The target is a bacteriophage HK97-gp10 tail component from Bacillota, possibly one domain of it: MELININDLAAALAEELQNYSANAADEIKKAVDIVADEVNQEIKNHITFKQRPGGKYVKAFRLKTSYESKFDKRKTWYVADGQHRLTHLLENGHALCQGGRAGAFPHIKYGEELAQERMEELAREAIEDANRR

The starting design is a 63-residue minibinder: DPDVTNRTFFFATDADDDDDDDTYNAVVFRLTVDLSEGYLEMRAKVFPGASRETLARIRRAAR

Structure prediction before any mutation:
Amino acid sequence: MELININDLAAALAEELQNYSANAADEIKKAVDIVADEVNQEIKNHITFKQRPGGKYVKAFRLKTSYESKFDKRKTWYVADGQHRLTHLLENGHALCQGGRAGAFPHIKYGEELAQERMEELAREAIEDANRR
Amino acid sequence: DPDVTNRTFFFATDADDDDDDDTYNAVVFRLTVDLSEGYLEMRAKVFPGASRETLARIRRAAR
């Protein structure tokens, strides 16, 4: 029980308080959408490895809503079309068959860093707006 | 798993120490990265009007 499932706790609380904060929840869910779009662009902006014209990796970047309820939203950035197999190799580099390593090309970590920063900014604004009443 | 990271961030209104309501608007944000599966998941969960006790439970769970 030490690792309480956040969904279970929030569901019980939300059922009792659902009329209180619908607008705040909507603002936070919109922030997730905004941040997800920004993450996609930030990762693209950090693609430093060479791709041929018509390269498949960046074209395979997708966004989807994995779950949404009144007080909960999950949005997933992912690499589709089987191109996901490249992600850890590009991010961290990989061993070569002849020895040595191919260099790392960090890109995912910049999306992760942006998501933290932007979600904090937007969540703080939403919470502060709710408190102005 | 070395290709998977989870980071959880907690945002809440700081309650006035003198506030008898002891209620908070809180957001838990969770970032999950799985490099081997090639995804980054952004989850936000809202806890409207949480009591101080509920907030403490959420902080423990978010670690």
């Amino acid at each position: 029980m030490e690792l309480i499932n956040i969904n279970d706790l929030a569901a019980a609380l939300a059922e009792e308080l659902q009329n209180y904060s619908a607008n705040a929840a909507d603002e936070i869910k919109k922030a997730v959408d905004i941040v997800a779009d920004e993450v996609n662009q930030e990762i693209k902006n950090h693609i430093t490895f060479k791709q041929r014209p018509g390269g498949k990796y960046v074209k395979a970047f997708r966004l989807k809503t994995s779950y949404e309820s009144k007080f909960d939203k999950r949005k997933t950035w992912y690499v589709a079309d089987g191109q996901h197999r490249l992600t850890h190799l590009l991010e961290n580099g990989h061993a070569l068959c002849q020895g040595g390593r191919a260099g790392a090309f960090p890109h995912i970590k910049y999306g992760e860093e942006l998501a933290q920063e932007r979600m904090e900014e937007l969540a703080r604004e939403a919470i502060e707006d709710a408190n102005r009443r | 798993d070395p290709d998977v990271t989870n980071r959880t961030f907690f945002f809440a209104t700081d309650a006035d120490d003198d506030d008898d309501d002891d209620t908070y608007n809180a957001v838990v944000f969770r970032l999950t990265v799985d490099l081997s599966e090639g995804y980054l998941e952004m989850r936000a969960k809202v806890f409207p009007g949480a009591s101080r006790e509920t907030l403490a439970r959420i902080r423990r769970a978010a670690r």

The binder's third strand pairs with the target strand running from Asp72 to Val79. Its first two strands lie against target helices, mainly between Ile108 and Asn131. All structures and outcomes here are computed predictions, and none has been measured. Each mutant is compared with the working design, the best so far, and its swaps are kept only if it does better.

The first mutant carries R7K and M42P. Binder Arg7 forms a salt bridge with target Glu112 and a hydrogen bond to Gln116, while Met42 packs against target Val35, Ala36 and Val39. The pair probably makes no difference to binding. Lysine keeps the salt bridge, and proline shifts to target Val32 and Lys75 while retaining the backbone bond to Lys75, which may explain its tolerance in a strand.

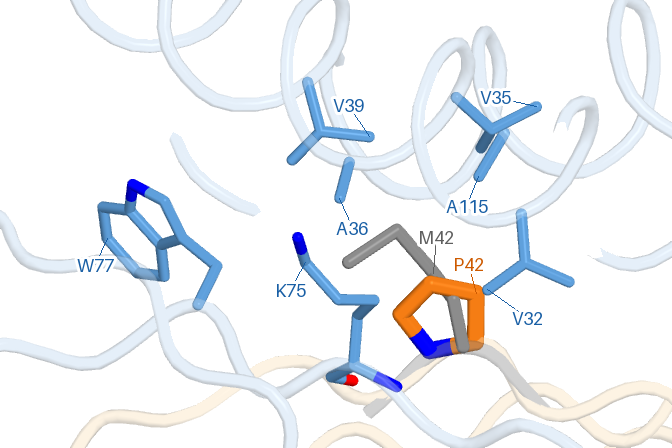
M42P near target Val32, Val39 and Lys75, with the old side chain gray, the new one orange and target residues blue. The close-ups each come from a single predicted structure, whose polar contacts are dashed; the text follows the consensus of the predictions, so the two can differ.

Next come A12I and L31M. Binder Ala12 grazes target Ile127, and Leu31 rests on target Glu112, Ala115 and Gln116. The mutant is predicted to bind much like the working design. Isoleucine finds no lasting partner, and methionine covers the same patch as leucine, suggesting that either nonpolar chain serves.

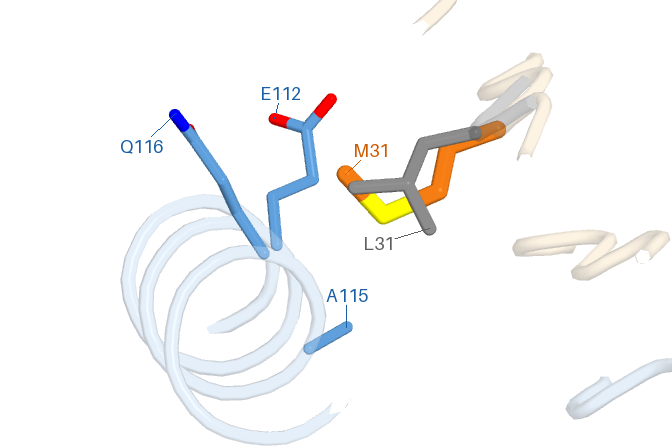
L31M beside target Glu112, Ala115 and Gln116.

A44W and A50W replace two alanines. Binder Ala44 makes a backbone hydrogen bond to target Lys73, and Ala50 has no regular contact. Predicted affinity declines. Trp44 reaches target Ile28, Val32, Met119 and Ala123, while Trp50 just brushes Leu9. A large ring between the target's helices may cost more in crowding than it earns in burial, though either swap could be responsible.

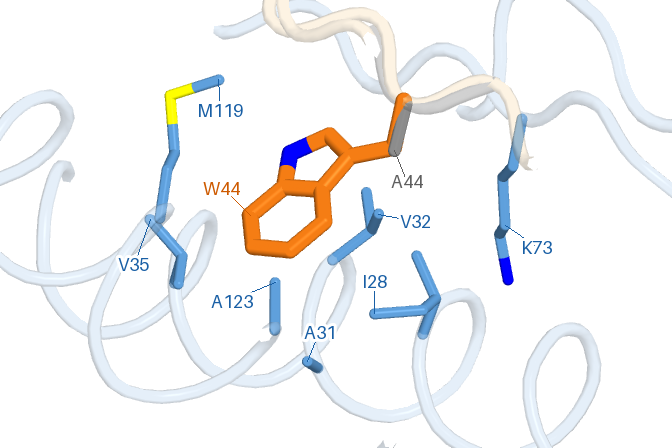
A44W among target Ile28, Val32, Met119 and Ala123.

R43N is paired with P48Y. Binder Arg43 forms a salt bridge with target Asp72 but lies against the like-charged Arg74, and Pro48 sits on target Ser21 and Phe71. The modelled interface is about as good as before. Asparagine hydrogen-bonds to Asp72 and the Lys73 backbone, while tyrosine makes only glancing contacts. Removing the charge gives up an attraction and a repulsion, which may cancel.

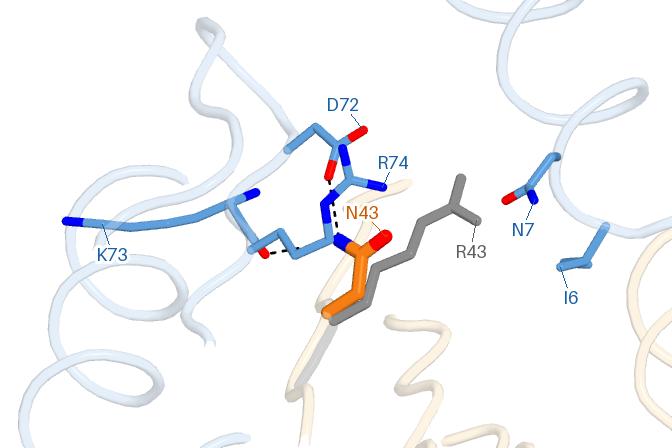
R43N with target Asp72, Lys73 and Arg74.

R7Q and A44L revisit binder Arg7, the partner of target Glu112 and Gln116, and Ala44, bonded to Lys73. They probably leave binding unchanged. Glutamine hydrogen-bonds to Glu112, and leucine meets target Ile28, Lys29 and Val32. There appears to be room for a medium side chain at 44, without an evident reward.

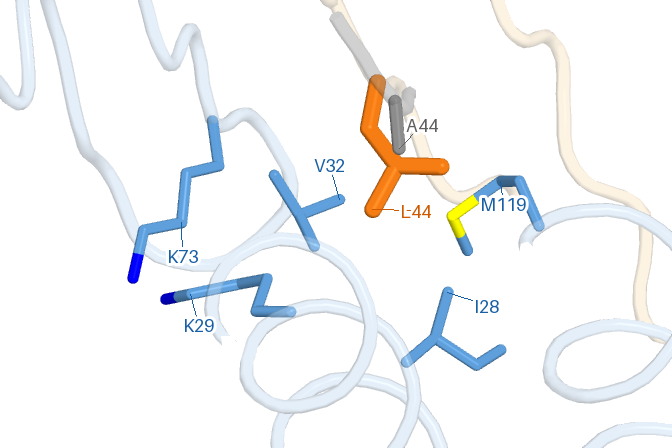
A44L near target Ile28, Lys29 and Val32.

The next mutant combines V33F and L40P. Binder Val33 touches target Glu112. Leu40 packs against target Val39, Trp77 and Glu112 and pairs with the Trp77 backbone. This is predicted to be a far weaker binder, with no reliable placement on the target. Proline lacks an amide hydrogen and may break the strand pairing here, but the bulk of Phe33 could also contribute.

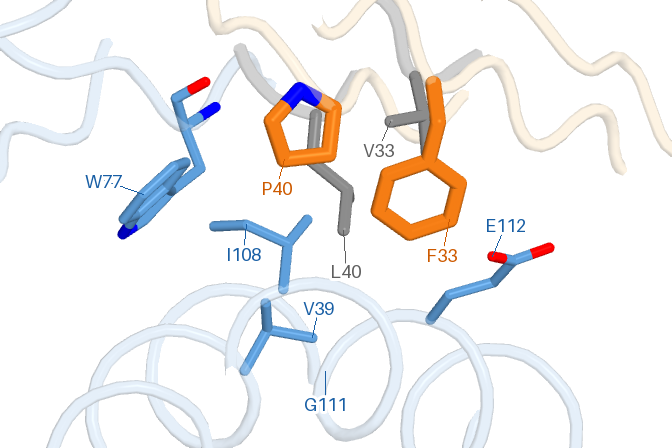
L40P and V33F with target Val39, Trp77, Ile108 and Glu112.

V33R and A50V alter binder Val33, beside target Glu112, and Ala50, which has no settled partner. Predicted affinity improves, and both swaps enter the working design. Arg33 lies along target Ile108 and takes over the Glu112 salt bridge from binder Arg7, while Val50 makes no steady contact. Arginine's nonpolar stem and charged tip suit these neighbours, making it the likelier cause, although it is not tested alone.

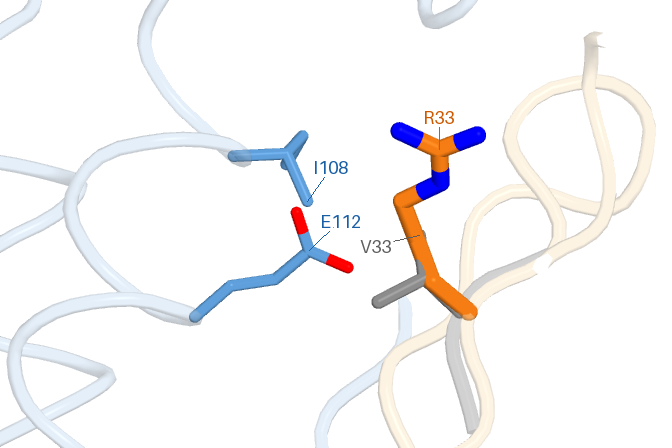
V33R against target Ile108 and Glu112.

Y39F comes with V46L. Binder Tyr39 lies on target Thr76 and Tyr78. Val46 nestles against target Ala25, Ile28 and Phe71, with a backbone bond to Phe71. The modelled interface is far worse, and the binder has no dependable position. Both swaps are conservative, and without contacts to inspect, the cause is unclear.

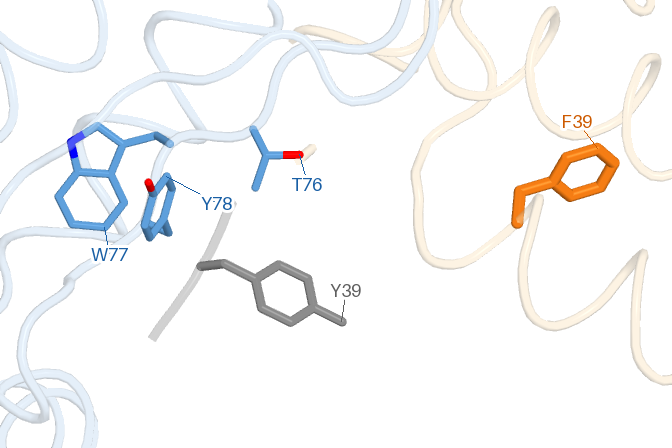
Y39F laid onto the earlier design's pose, beside target Thr76 and Tyr78.

R7S and A44L follow. Binder Arg7 now hydrogen-bonds to target Gln116, and Ala44 still pairs with Lys73. The swaps probably have no net effect on binding. Serine loses hold of the target, while leucine contacts target Ile28, Val32 and Met119. Arg7 looks dispensable, unless the added packing masks its loss.

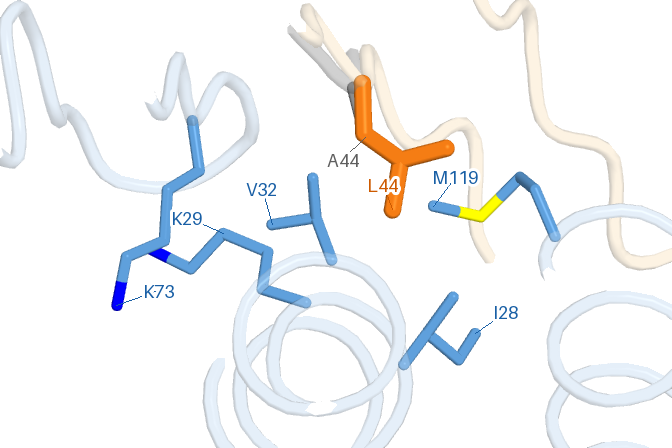
A44L beside target Ile28, Val32 and Met119.

A12G and L40R change binder Ala12, at the edge of target Arg124 and Ile127, and Leu40, against Trp77 and Glu112. The mutant is expected to bind much more weakly, and no trustworthy complex emerges. Arginine may force a charge into a largely nonpolar niche, and glycine may loosen the first strand.

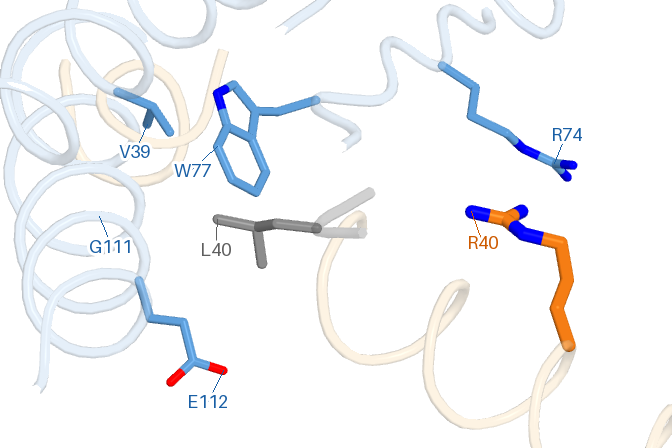
L40R laid onto the earlier design's pose, near target Val39, Trp77 and Glu112.

F11Y is combined with V46L. Binder Phe11 covers target Met119, Glu120 and Ala123, and Val46 meets Ala25, Ile28 and Phe71. Predicted affinity falls sharply, leaving the binding mode uncertain. The added hydroxyl may fit poorly against the helix, or leucine may disturb the third strand's end. The pairing cannot distinguish these.

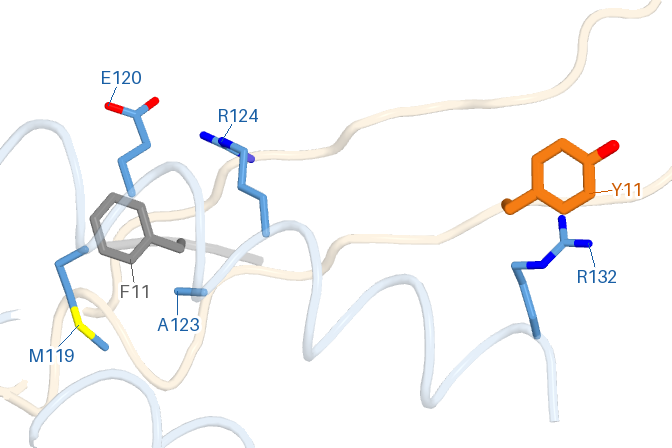
F11Y laid onto the earlier design's pose, near target Met119, Glu120 and Ala123.

D3Y and R43W replace binder Asp3, in light contact with target His88 and Asn92, and Arg43, between Asp72 and Arg74. The predicted interface is much poorer, with no convincing arrangement of the chains. Aromatic rings may suit these polar surroundings badly, though neither swap can be singled out.

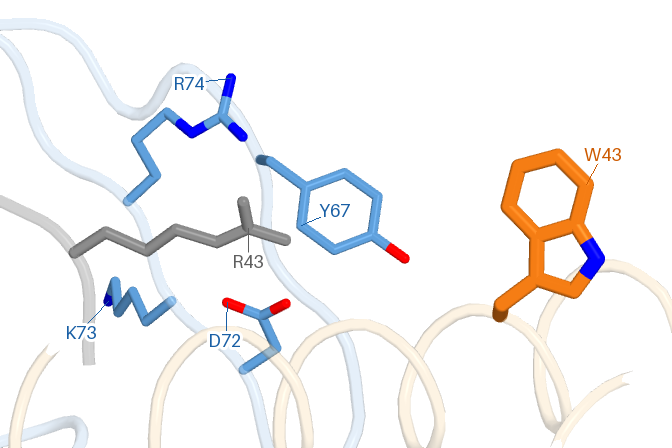
R43W laid onto the earlier design's pose, beside target Asp72 and Arg74.

E41S and R43E both concern target Arg74, which forms a salt bridge with binder Glu41 and sits close to the like-charged Arg43. Together they probably improve binding, and both join the working design. Glu43 now bridges to Arg74, and Ser41 only skims the target strand. Glu43 has its own like-charged neighbour in target Asp72, so the inferred advantage is a better overall arrangement of charges, credited to the pair.

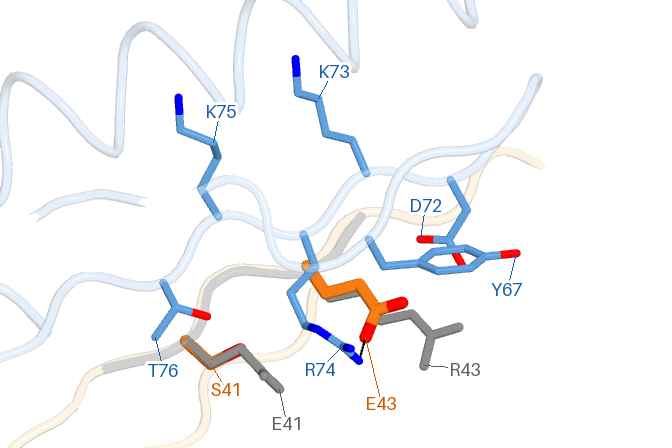
R43E and E41S with target Asp72, Arg74 and Thr76.

A26V and E37K act at the margins: binder Ala26 has no consistent target contact, and Glu37 brushes target His84. The mutant is probably a weaker binder. Neither new residue gains a partner. Binder Phe11 loses its packing on target Met119 and Val46 on Phe71, while Thr8 picks up target Ile4 and Ile6. The interface seems to shift, for reasons the local contacts do not reveal.

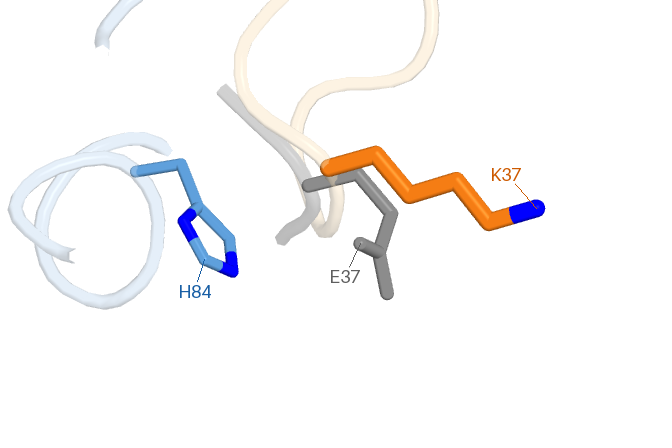
E37K next to target His84.

F29V accompanies V46L. Binder Phe29 rests on target Ala115 and Met119, and Val46 on Ala25, Ile28 and Phe71. Predicted affinity holds level. Val29 keeps Met119, and Leu46 trades Ile28 for Ala24 while preserving the backbone bond. Leucine can therefore fit at 46, so its earlier poor showings likely depend on the accompanying sequence.

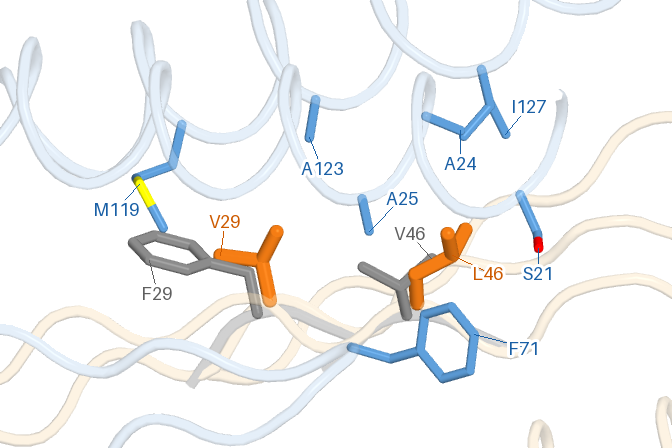
V46L and F29V with target Ala24, Ala25, Phe71 and Met119.

E43D and V46F change binder Glu43, bridged to target Arg74, and Val46, against Ala25, Ile28 and Phe71. The modelled interface is roughly equal to the working design's. The shorter aspartate loses the salt bridge, while phenylalanine keeps valine's partners and adds target Tyr20 and Ala24. A loss and a gain may offset each other.

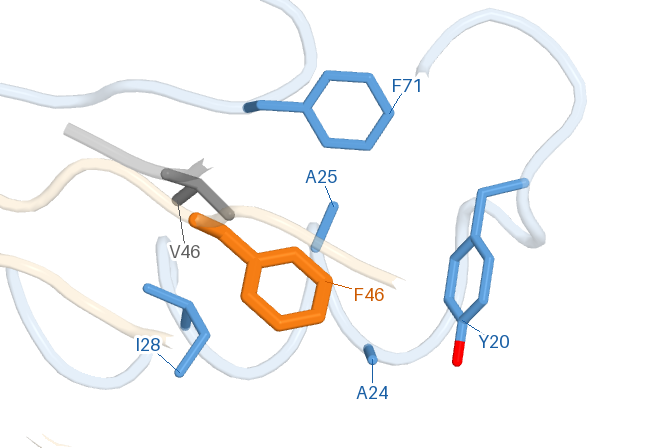
V46F among target Tyr20, Ala24, Ala25, Ile28 and Phe71.

N25A is tried with V46L. Binder Asn25 lightly touches several target residues, including Ile127 and Asn131, and Val46 occupies its patch at Ala25, Ile28 and Phe71. The pair probably impairs binding. Ala25 of the binder packs on Ile127, and Leu46 again exchanges Ile28 for Ala24. Binder Thr5 loses a hydrogen bond to target Glu112, and Lys45 a salt bridge to Asp72. That bridge also disappears with F29V and V46L at no predicted cost, so it is an incomplete explanation.

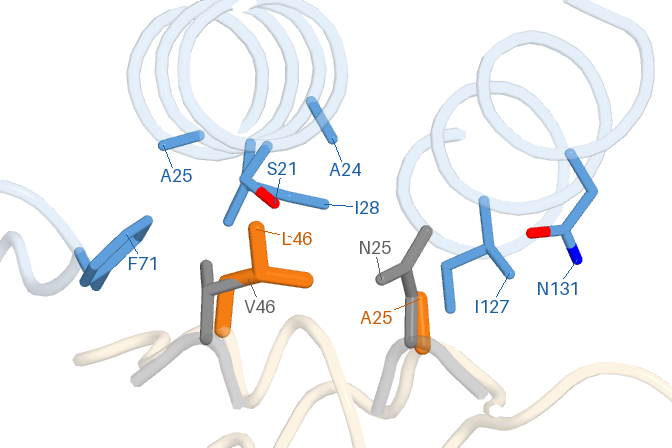
V46L and N25A near target Ala24, Ile28, Phe71 and Ile127.

S36R and Y39F alter binder Ser36, on the fringe of target His84 and His88, and Tyr39, on Thr76 and Tyr78. The mutant is expected to bind about as well as the working design. Arg36 stays peripheral, and Phe39 keeps both of tyrosine's partners. The ring appears sufficient here without its hydroxyl.

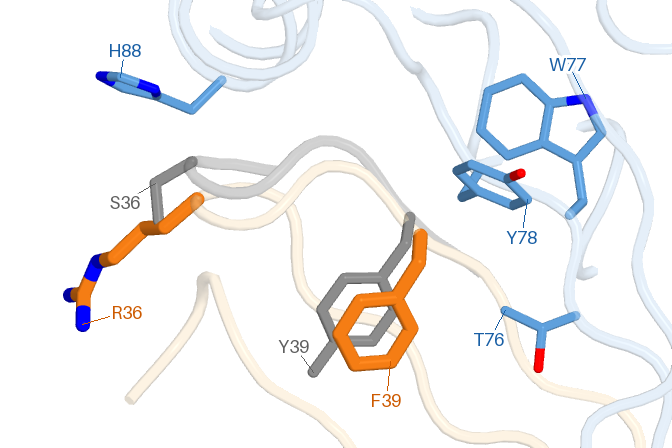
Y39F and S36R with target Thr76, Tyr78 and His88.

R7E and A12L replace binder Arg7, hydrogen-bonded to target Gln116, and Ala12, just reaching Arg124 and Ile127. Predicted affinity drops. Leu12 makes little contact, while Glu7 lies near target Glu112 and binder Thr5 loses its hydrogen bond to that residue. Since mutants with lysine, glutamine or serine at 7 hold level, repulsion between the acids is a plausible cause, though A12L may share in it.

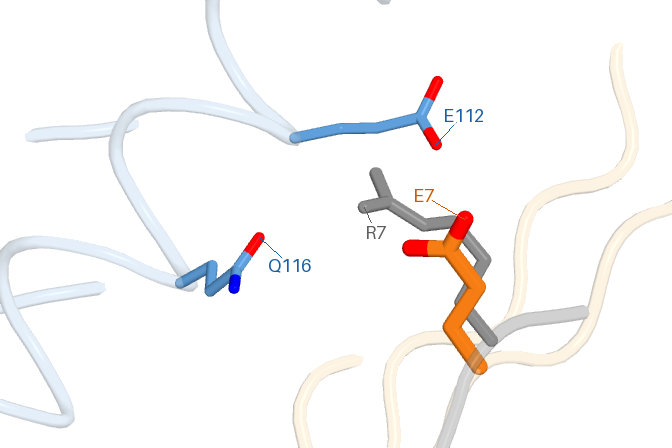
R7E beside target Glu112 and Gln116.

The best design carries V33R, E41S, R43E and A50V, and is predicted to bind far better than the start, with a confidently modelled interface: DPDVTNRTFFFATDADDDDDDDTYNAVVFRLTRDLSEGYLSMEAKVFPGVSRETLARIRRAAR

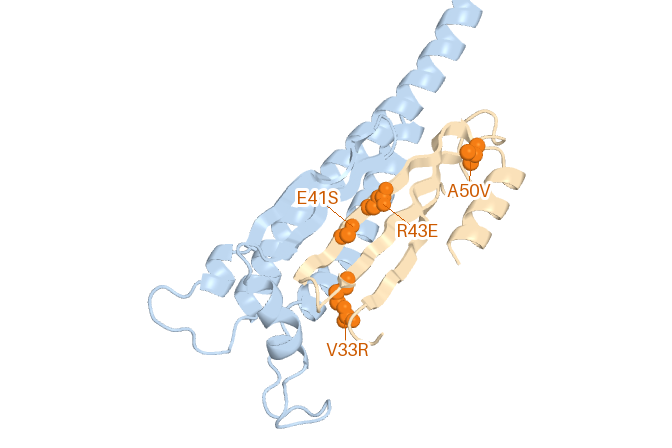
The final complex, target pale blue and binder pale orange, with side chains that differ from the start as orange spheres.

For this target, the predictions favor a binder strand whose residues 38, 40, 42, 44 and 46 pair with the target backbone from Val79 to Phe71. Nonpolar side chains support it: leucine at 40 against target Trp77, an aromatic ring at 39 over Thr76 and Tyr78, and alanine or leucine at 44. Valine is the safest choice at 46, where leucine gives erratic results. Binder Phe11, Val27, Phe29, Leu31 and Leu35 cover the target helices, with methionine tolerated at 31 and valine, in one pairing, at 29.

The favored charges are arginine at binder position 33, spanning target Ile108 and Glu112, and glutamate at 43, facing target Arg74, with serine at 41. The predictions argue against proline or arginine at 40, tryptophan at 43 or 44, tyrosine at 11 and an acid at 7, although each of these warnings comes from a mutant with a second swap.